# Substitutions in a nanobody against a phage tail assembly chaperone-like protein

The target is a phage tail assembly chaperone-like domain-containing protein.

Target sequence: MIYKKAYPGNPLTTMEHLRQGRNNLLNACDWTQMPDCQLTNTEKAAWATYRQQLRDLPATYSNDNNIEDIVWPQTPID

Starting nanobody, numbered sequentially along the chain: EVQLVESGGGLVQAGGSLGLSCSASGLISILLSMGWYRQAPGKQREFVARIDIAGRTDYADTVKGRFTISRDNAKNTVYLQMNSLKPEDTAVYYCSSEDIFGEDYWGQGTLVTVSS

Backbone model:
């Protein structure tokens, strides 16, 4: 699910933006981990590694960072 | 400011081929989906092709088997290879994308003219 709304008068913090974008990325590639998807085992493993990088991403940032400065993990080549 | 810039449009004879590309600049995040729409004079804009972040594709029935969409995630670029072109493929082709925050982006369009 893609989400972009902020509350009126309550703009999202950097960490709220980061977690929102990270969760949207995880949702967009959930299908790569389904047992019957069309990817090879090598491709599934590459996407599983990418998804772990996404889960680990919040640990390296704080609200003192600008949203523009987040370095998003690079997707596997399809 | 995020910009999508299409290239590759032009004049081609029926039965010919043409490749379009679209590059995004000014991004602060990742593009989830990228795709192509087209609009012929006097017609509504119609879906052509879409590719998600992991490479799954979707095509309009009118282009299946003739058009191929692909993307290069590292370059934030989407491509449309158009083969076996017909006069009815004549249109302005628009690049489209959605980012991880739900923002939609559109290019200015590139004209493809297929002559008989």
């Amino acid at each position: 699910m893609i989400y972009k709304k902020a509350y009126p008068g309550n703009p999202l913090t950097t960490m709220e933006h980061l977690r929102q974008g990270r969760n949207n990325l995880l949702n967009a590639c959930d299908w790569t981990q389904m047992p019957d998807c069309q990817l090879t085992n090598t491709e599934k493993a590459a996407w599983a590694t990418y998804r772990q990088q996404l889960r680990d991403l919040p640990a390296t940032y704080s609200n003192d960072n600008n949203i523009e400065d987040i370095v998003w993990p690079q997707t596997p080549i399809d | 400011e995020v910009q999508l810039v299409e290239s590759g449009g032009g004049l081609v004879q029926a039965g010919g081929s043409l490749g379009l590309s679209c590059s995004a600049s000014g991004l602060i995040s990742i593009l989830l989906s990228m795709g192509w729409y087209r609009q012929a004079p006097g017609k509504q804009r119609e879906f052509v092709a879409r590719i998600d972040i992991a490479g799954r594709t979707d095509y309009a029935d009118t282009v299946k088997g003739r058009f191929t969409i692909s993307r290069d995630n590292a370059k934030n670029t989407v491509y449309l290879q158009m083969n076996s072109l017909k006069p009815e493929d004549t249109a302005v082709y628009y690049c489209s994308s959605e980012d991880i925050f739900g923002e939609d982006y559109w290019g200015q369009g590139t004209l493809v003219t297929v002559s008989s």

All structures and changes in binding described here come from computation, not experiment.

1. On a first look, I51->T + I53->V is predicted to help binding. In the binder's CDR2, the shorter valine rests on target L25, whereas isoleucine lay against target T75. Position 51 makes no lasting contact either way. Binder F101 gains target W72, while binder I30 leaves target L25 and binder D52 loses its hydrogen bond to target W31. The new nonpolar packing may outweigh these losses. This mutant replaces the starting design as the reference, on which further substitutions are made.

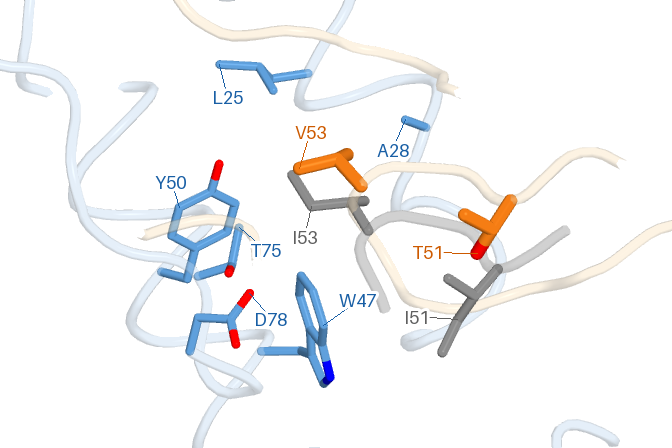
I53->V and I51->T near target L25 and T75, with old side chains gray, new ones orange and target residues blue. Each close-up shows one of several predicted models, with close polar atoms joined by dashes; the discussion ignores those that don't recur across predictions.

2. Per the model, G26->D + L27->F + V53->A probably impairs recognition of the target. The binder adopts a different pose, with A53 lying against target Q20 and forming a backbone hydrogen bond to it. Binder positions 26 and 27 hold no contact before or after. Alanine may be too small to preserve valine's packing on target L25. The reference stands.

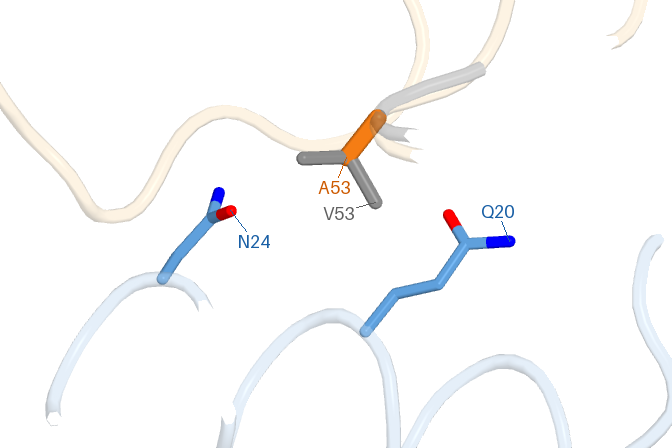
V53->A near target Q20 and N24, with the reference laid onto the mutant's pose.

3. L27->Y + I100->H + F101->H is likely a major setback for predicted binding. In the reference, CDR3 residues I100 and F101 cover a largely nonpolar patch that includes target G21, L25, I67 and W72. The mutant cannot be placed reliably on the target. Two more polar histidines plausibly suit this patch poorly, and the mutant is dropped.

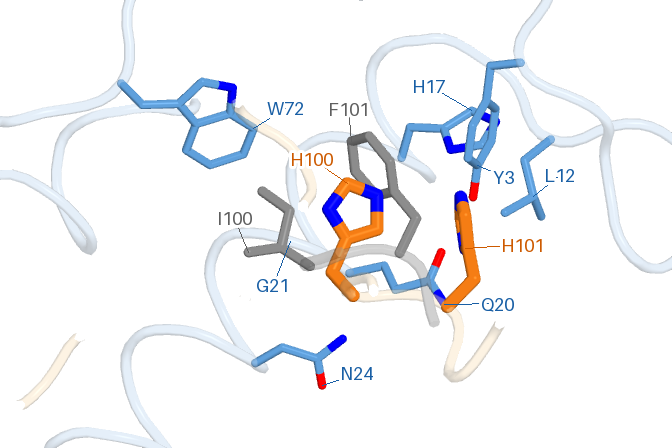
I100->H and F101->H laid onto the reference pose, near target H17, G21, N24 and W72.

4. I30->R + G102->T + D104->Y seems to help binding in the prediction. In CDR1, arginine keeps isoleucine's contact with target W72, adding a hydrogen bond to the backbone of target P73 and a salt bridge to target D78. Its long stem and charged tip appear to suit an aromatic ring near an acid. Binder T102 only grazes the target, Y104 makes no steady contact, and framework N73 loses its hydrogen bond to target T75. All three substitutions enter the reference.

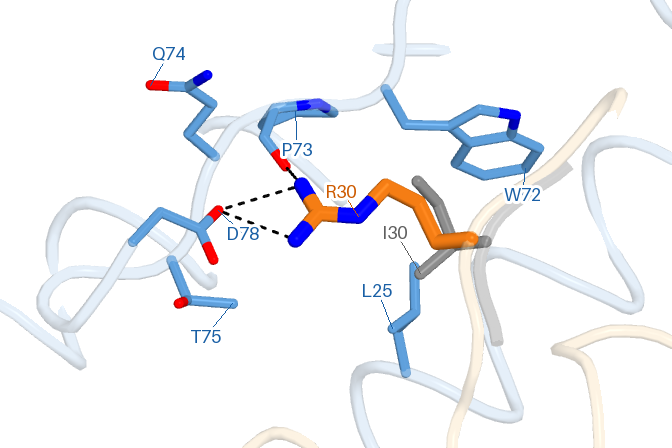
I30->R near target W72, P73 and D78.

5. According to the model, R30->E + L32->M probably impairs recognition severely. No dependable pose emerges. Glutamate would bring a negative charge toward target D78, where arginine formed a salt bridge, and methionine may disturb leucine's fit against target N24 and L25. The reference is kept.

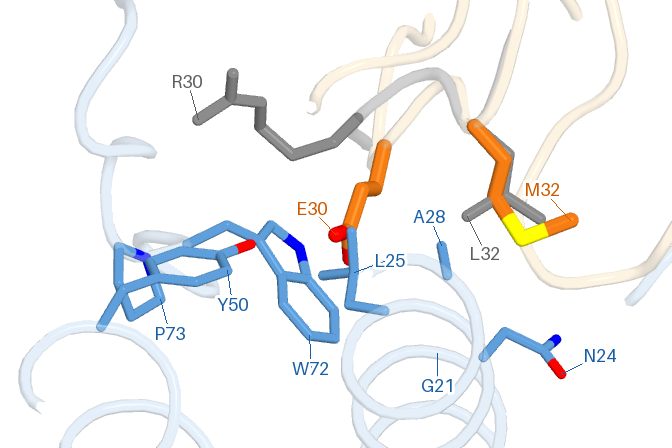
R30->E and L32->M laid onto the reference pose, near target N24, L25 and W72.

6. I28->T + R30->S + Y104->S is expected to be a large setback. The pose shifts, and binder S30 only brushes target W72, apparently too short to reach arginine's polar partners. Binder T28 still lies against target E68, while S104 skims target K5. None of these substitutions is retained.

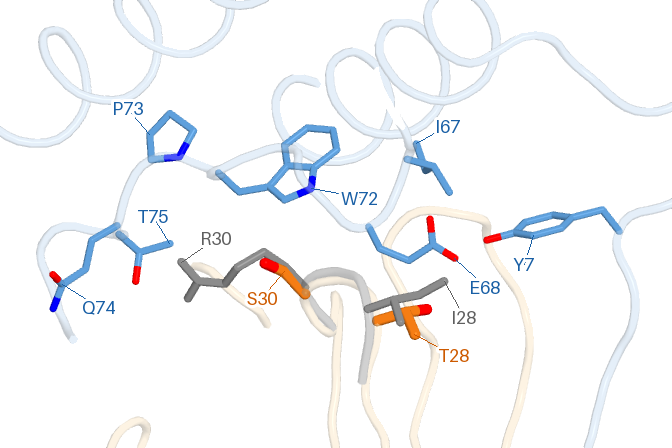
R30->S and I28->T near target E68, W72 and P73.

7. At a glance, R30->L + V53->L + G55->E seems to hurt predicted binding badly. Binder L53 reaches both L25 and T75 of the target, and E55 settles against target I77, which glycine hardly met. Binder L30 keeps target W72 but can form neither arginine's hydrogen bond nor its salt bridge. The added packing apparently fails to compensate, and the reference stays.

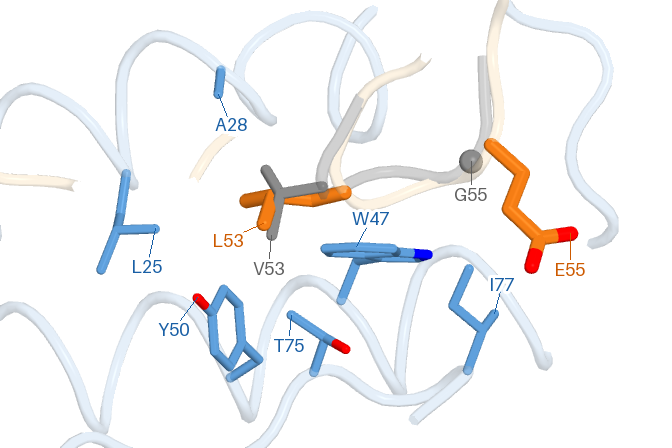
V53->L and G55->E near target L25, T75 and I77.

8. Per the model, R30->L + F101->N + E103->R probably weakens recognition greatly. The binder sits differently, with L30 just grazing target L25. Binder F101 had covered target H17, G21, I67 and W72, but the small, polar asparagine retains only a glancing contact with the last. Binder position 103 loses its faint contacts too. Removing two anchors together may explain the result, and the mutant is discarded.

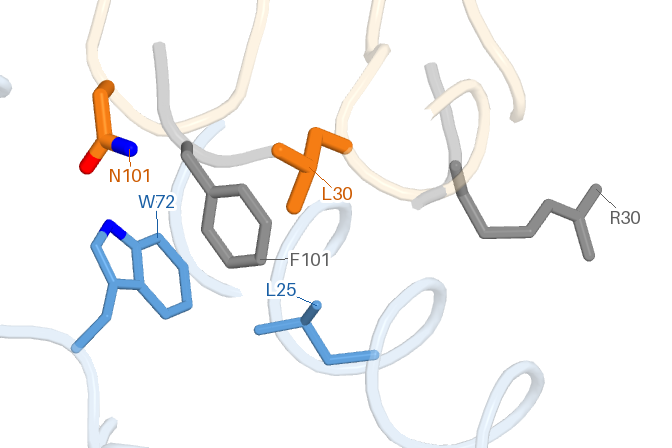
F101->N and R30->L near target L25 and W72, with the reference laid onto the mutant's pose.

9. I28->M + G55->V + R56->S is computed to be a major setback. None of the new side chains holds a contact, so binder position 28 gives up target E68 and position 56 gives up target W31. As the pose shifts, binder R30 loses both polar links and V53 slides from target L25 to target A28, although binder N73 regains its bond to target T75. The replaced residues may help hold the loops in register. The reference is unchanged.

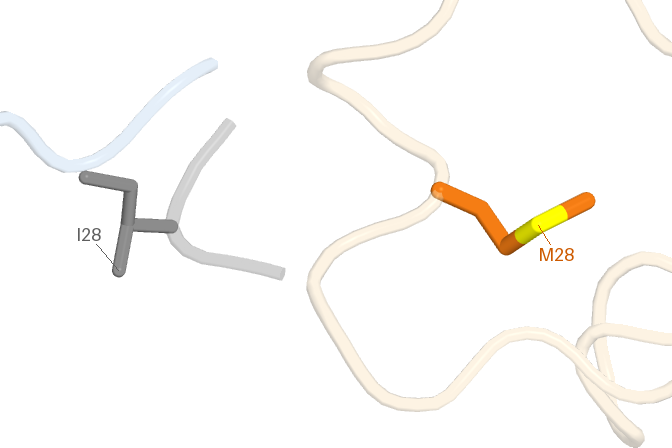
I28->M, with the reference laid onto the mutant's pose.

10. I28->R + A54->S + D99->S appears to help modelled binding. Binder S54 keeps alanine's packing against target W31 and W47 and adds hydrogen bonds to W31 and the backbone of target A28. A small hydroxyl group seems to satisfy polar atoms here without crowding the rings. Binder R28 still rests on target E68, though near the like charge of target K4, and binder position 99 stays out of steady contact. This mutant becomes the reference.

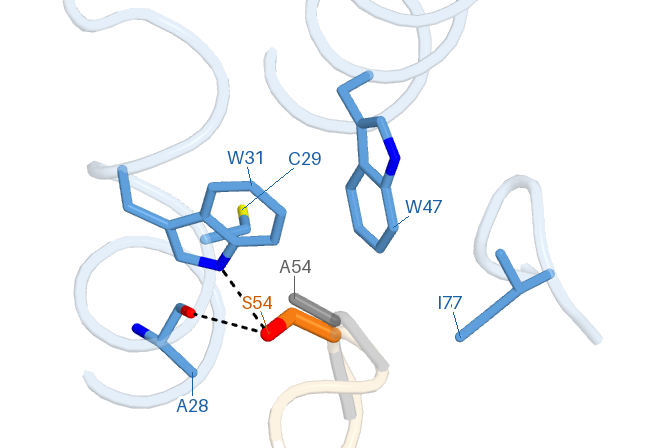
A54->S near target A28, W31 and W47.

11. By the model's account, R28->K + E103->W + Y105->G probably impairs recognition sharply. Tryptophan still touches target K4 but forfeits glutamate's salt bridge to it, and glycine removes the ring that lay on target I2. Binder K28 gains a salt bridge to target E68, which seemingly cannot offset these losses at the target's N-terminus. The reference holds.

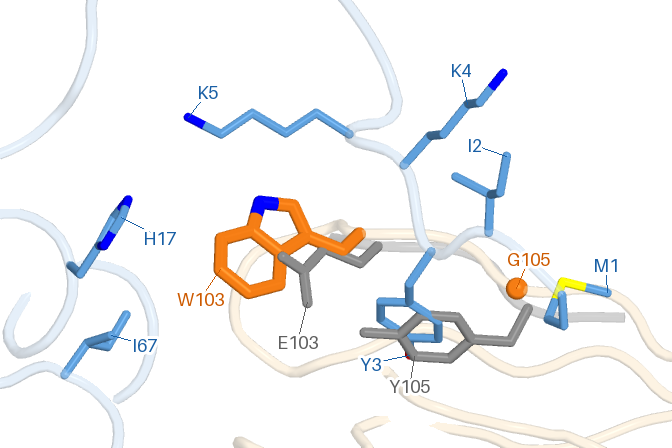
E103->W and Y105->G near target I2, Y3 and K4.

12. L32->V + V53->R is likely a severe setback in predicted binding. Both original residues lean on target L25, and the mutant has no trustworthy pose. Shortening one side chain while making the other long and charged may break up this nonpolar cluster. Neither substitution is kept.

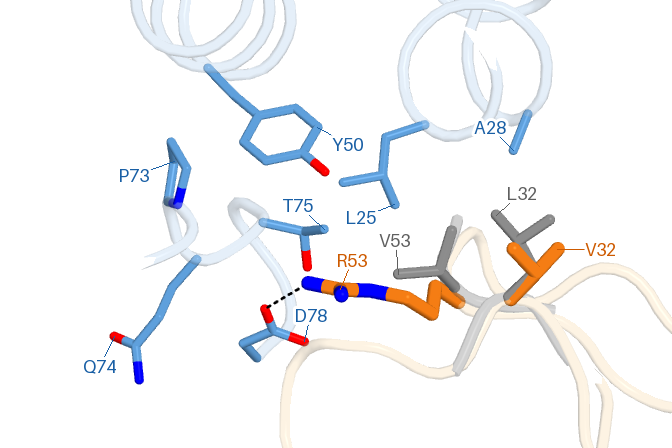
V53->R and L32->V with target L25, A28 and Y50.

13. On a quick reading, S54->T + R56->G + I100->W is predicted to hurt binding greatly. The binder's placement becomes uncertain. Glycine removes a side chain that lay on target W31, threonine adds bulk beside the same ring, and tryptophan may be too large for isoleucine's place among target G21, L25 and W72. Any of these could be responsible, and the reference remains.

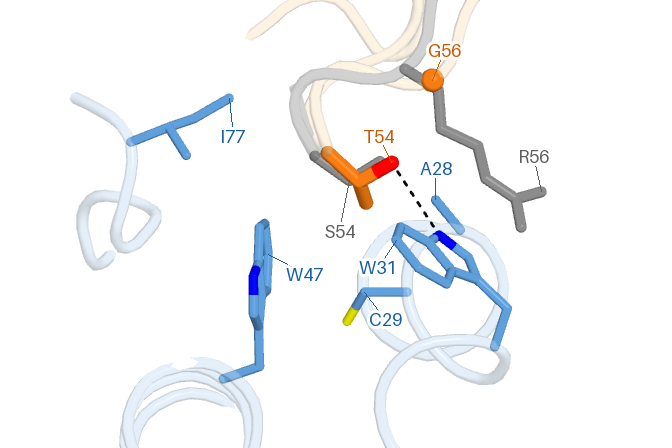
S54->T and R56->G with target A28, W31 and W47.

14. Per the model, D52->R + Y104->F + Y105->V probably does serious harm to recognition. No reliable complex is obtained. In the reference, binder Y105 rests on target I2, while D52 and Y104 of the binder only skim the surface. The lost ring at 105 or the charge reversal at 52 may matter, but these sparse contacts do not explain so large an effect. The mutant is set aside.

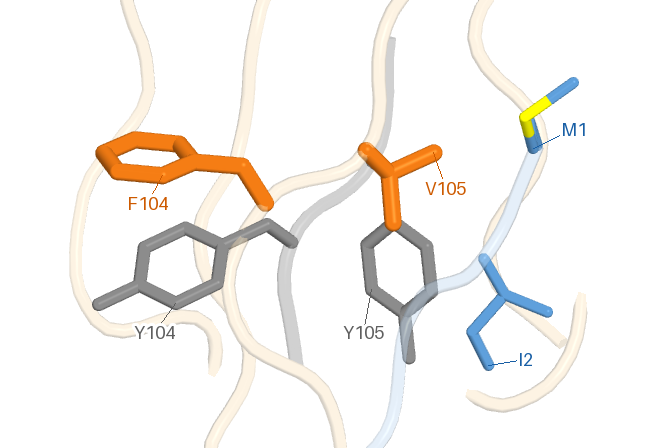
Y104->F and Y105->V laid onto the reference pose, near target M1 and I2.

15. R30->Q + D52->L is predicted to be a large step back. Glutamine brushes several target residues, including W72, but lacks arginine's firm packing and its salt bridge to target D78. Binder position 52 loses a faint contact with target A28. A neutral polar group seems a poor stand-in for the charge, and the reference is retained.

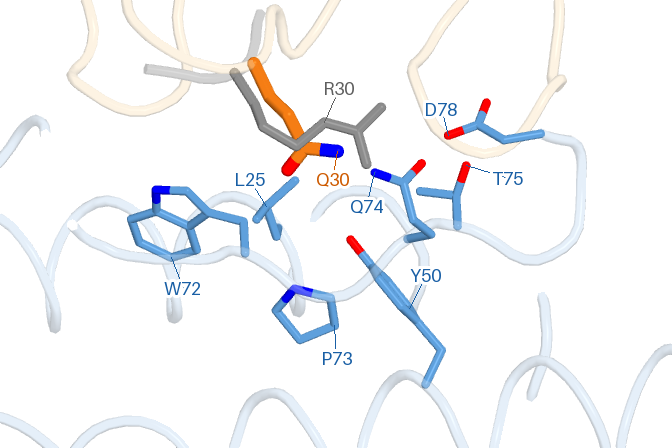
R30->Q near target W72, P73, T75 and D78.

16. R28->L + R56->M + F101->L seems to hurt computed binding. Binder L101 keeps target H17 and picks up target L12 and Q20, but leaves G21, I67 and W72, suggesting that a flat ring spans this target patch better. Binder M56 preserves packing on target W31, whereas L28 only grazes target E68 and W72. Binder Y105 also loses target I2. The reference stands.

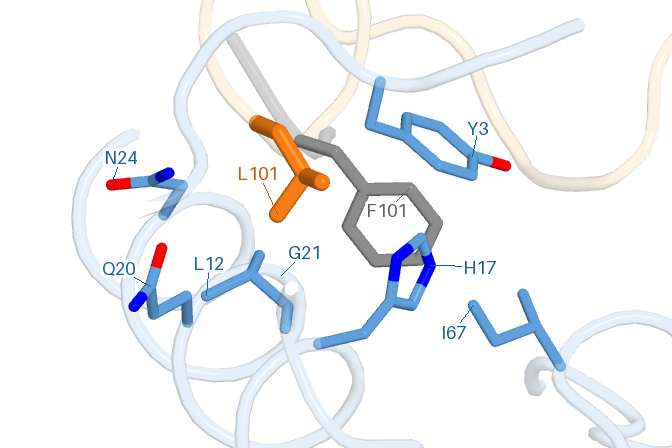
F101->L near target L12, H17, Q20 and I67.

17. In the model, R30->T + S54->V probably impairs recognition heavily. Threonine scarcely reaches target W72, and target D78 loses both its salt bridge and its hydrogen bond from binder N73. Valine fits against target C29, W31 and W47 but lacks serine's hydrogen bonds. The loss of polar links at both sites is a plausible cause, and the mutant is not adopted.

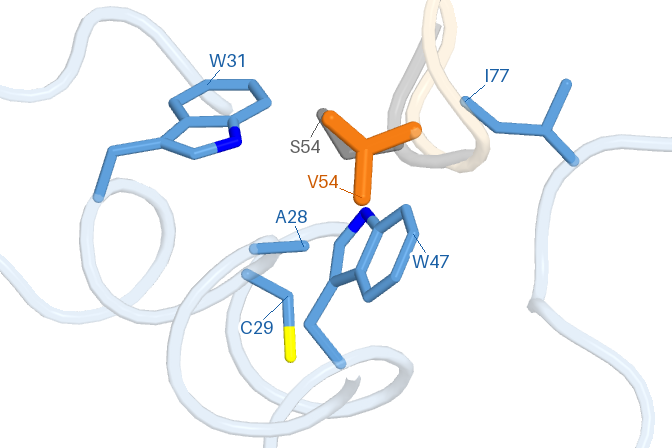
S54->V near target C29, W31 and W47.

The best design overall is mutant 10, which carries I28->R + I30->R + I51->T + I53->V + A54->S + D99->S + G102->T + D104->Y. It is predicted to bind far better than the starting nanobody, and its interface is modelled with confidence.

Final sequence: EVQLVESGGGLVQAGGSLGLSCSASGLRSRLLSMGWYRQAPGKQREFVARTDVSGRTDYADTVKGRFTISRDNAKNTVYLQMNSLKPEDTAVYYCSSESIFTEYYWGQGTLVTVSS

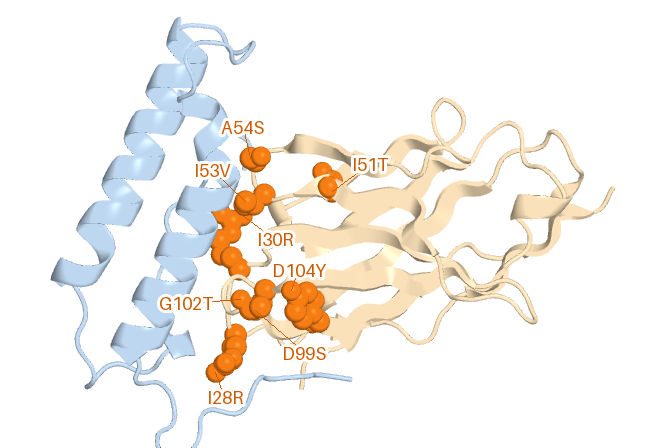
The final complex, with the target pale blue, the binder pale orange and side chains that differ from the start as orange spheres.

Every mutant combines substitutions, so preferences at single positions are inferences. The predictions favor a nonpolar core on target G21, L25, I67 and W72, supplied by medium-sized aliphatic residues at binder positions 32, 53 and 100 and a phenyl ring at 101. Around it, they favor arginine at binder position 30 to span target W72 and D78, and serine at 54 to hydrogen-bond with target A28 and W31. At the edges, they favor a long side chain at binder position 56 against target W31, an acid at 103 for target K4, and an aromatic ring at 105 on target I2.

The predictions disfavor acidic or neutral replacements for binder R30, polar residues at 100 and 101, and added bulk at 53, 54 or 100. Extra packing does not appear to repay the loss of a well-placed salt bridge or hydrogen bond.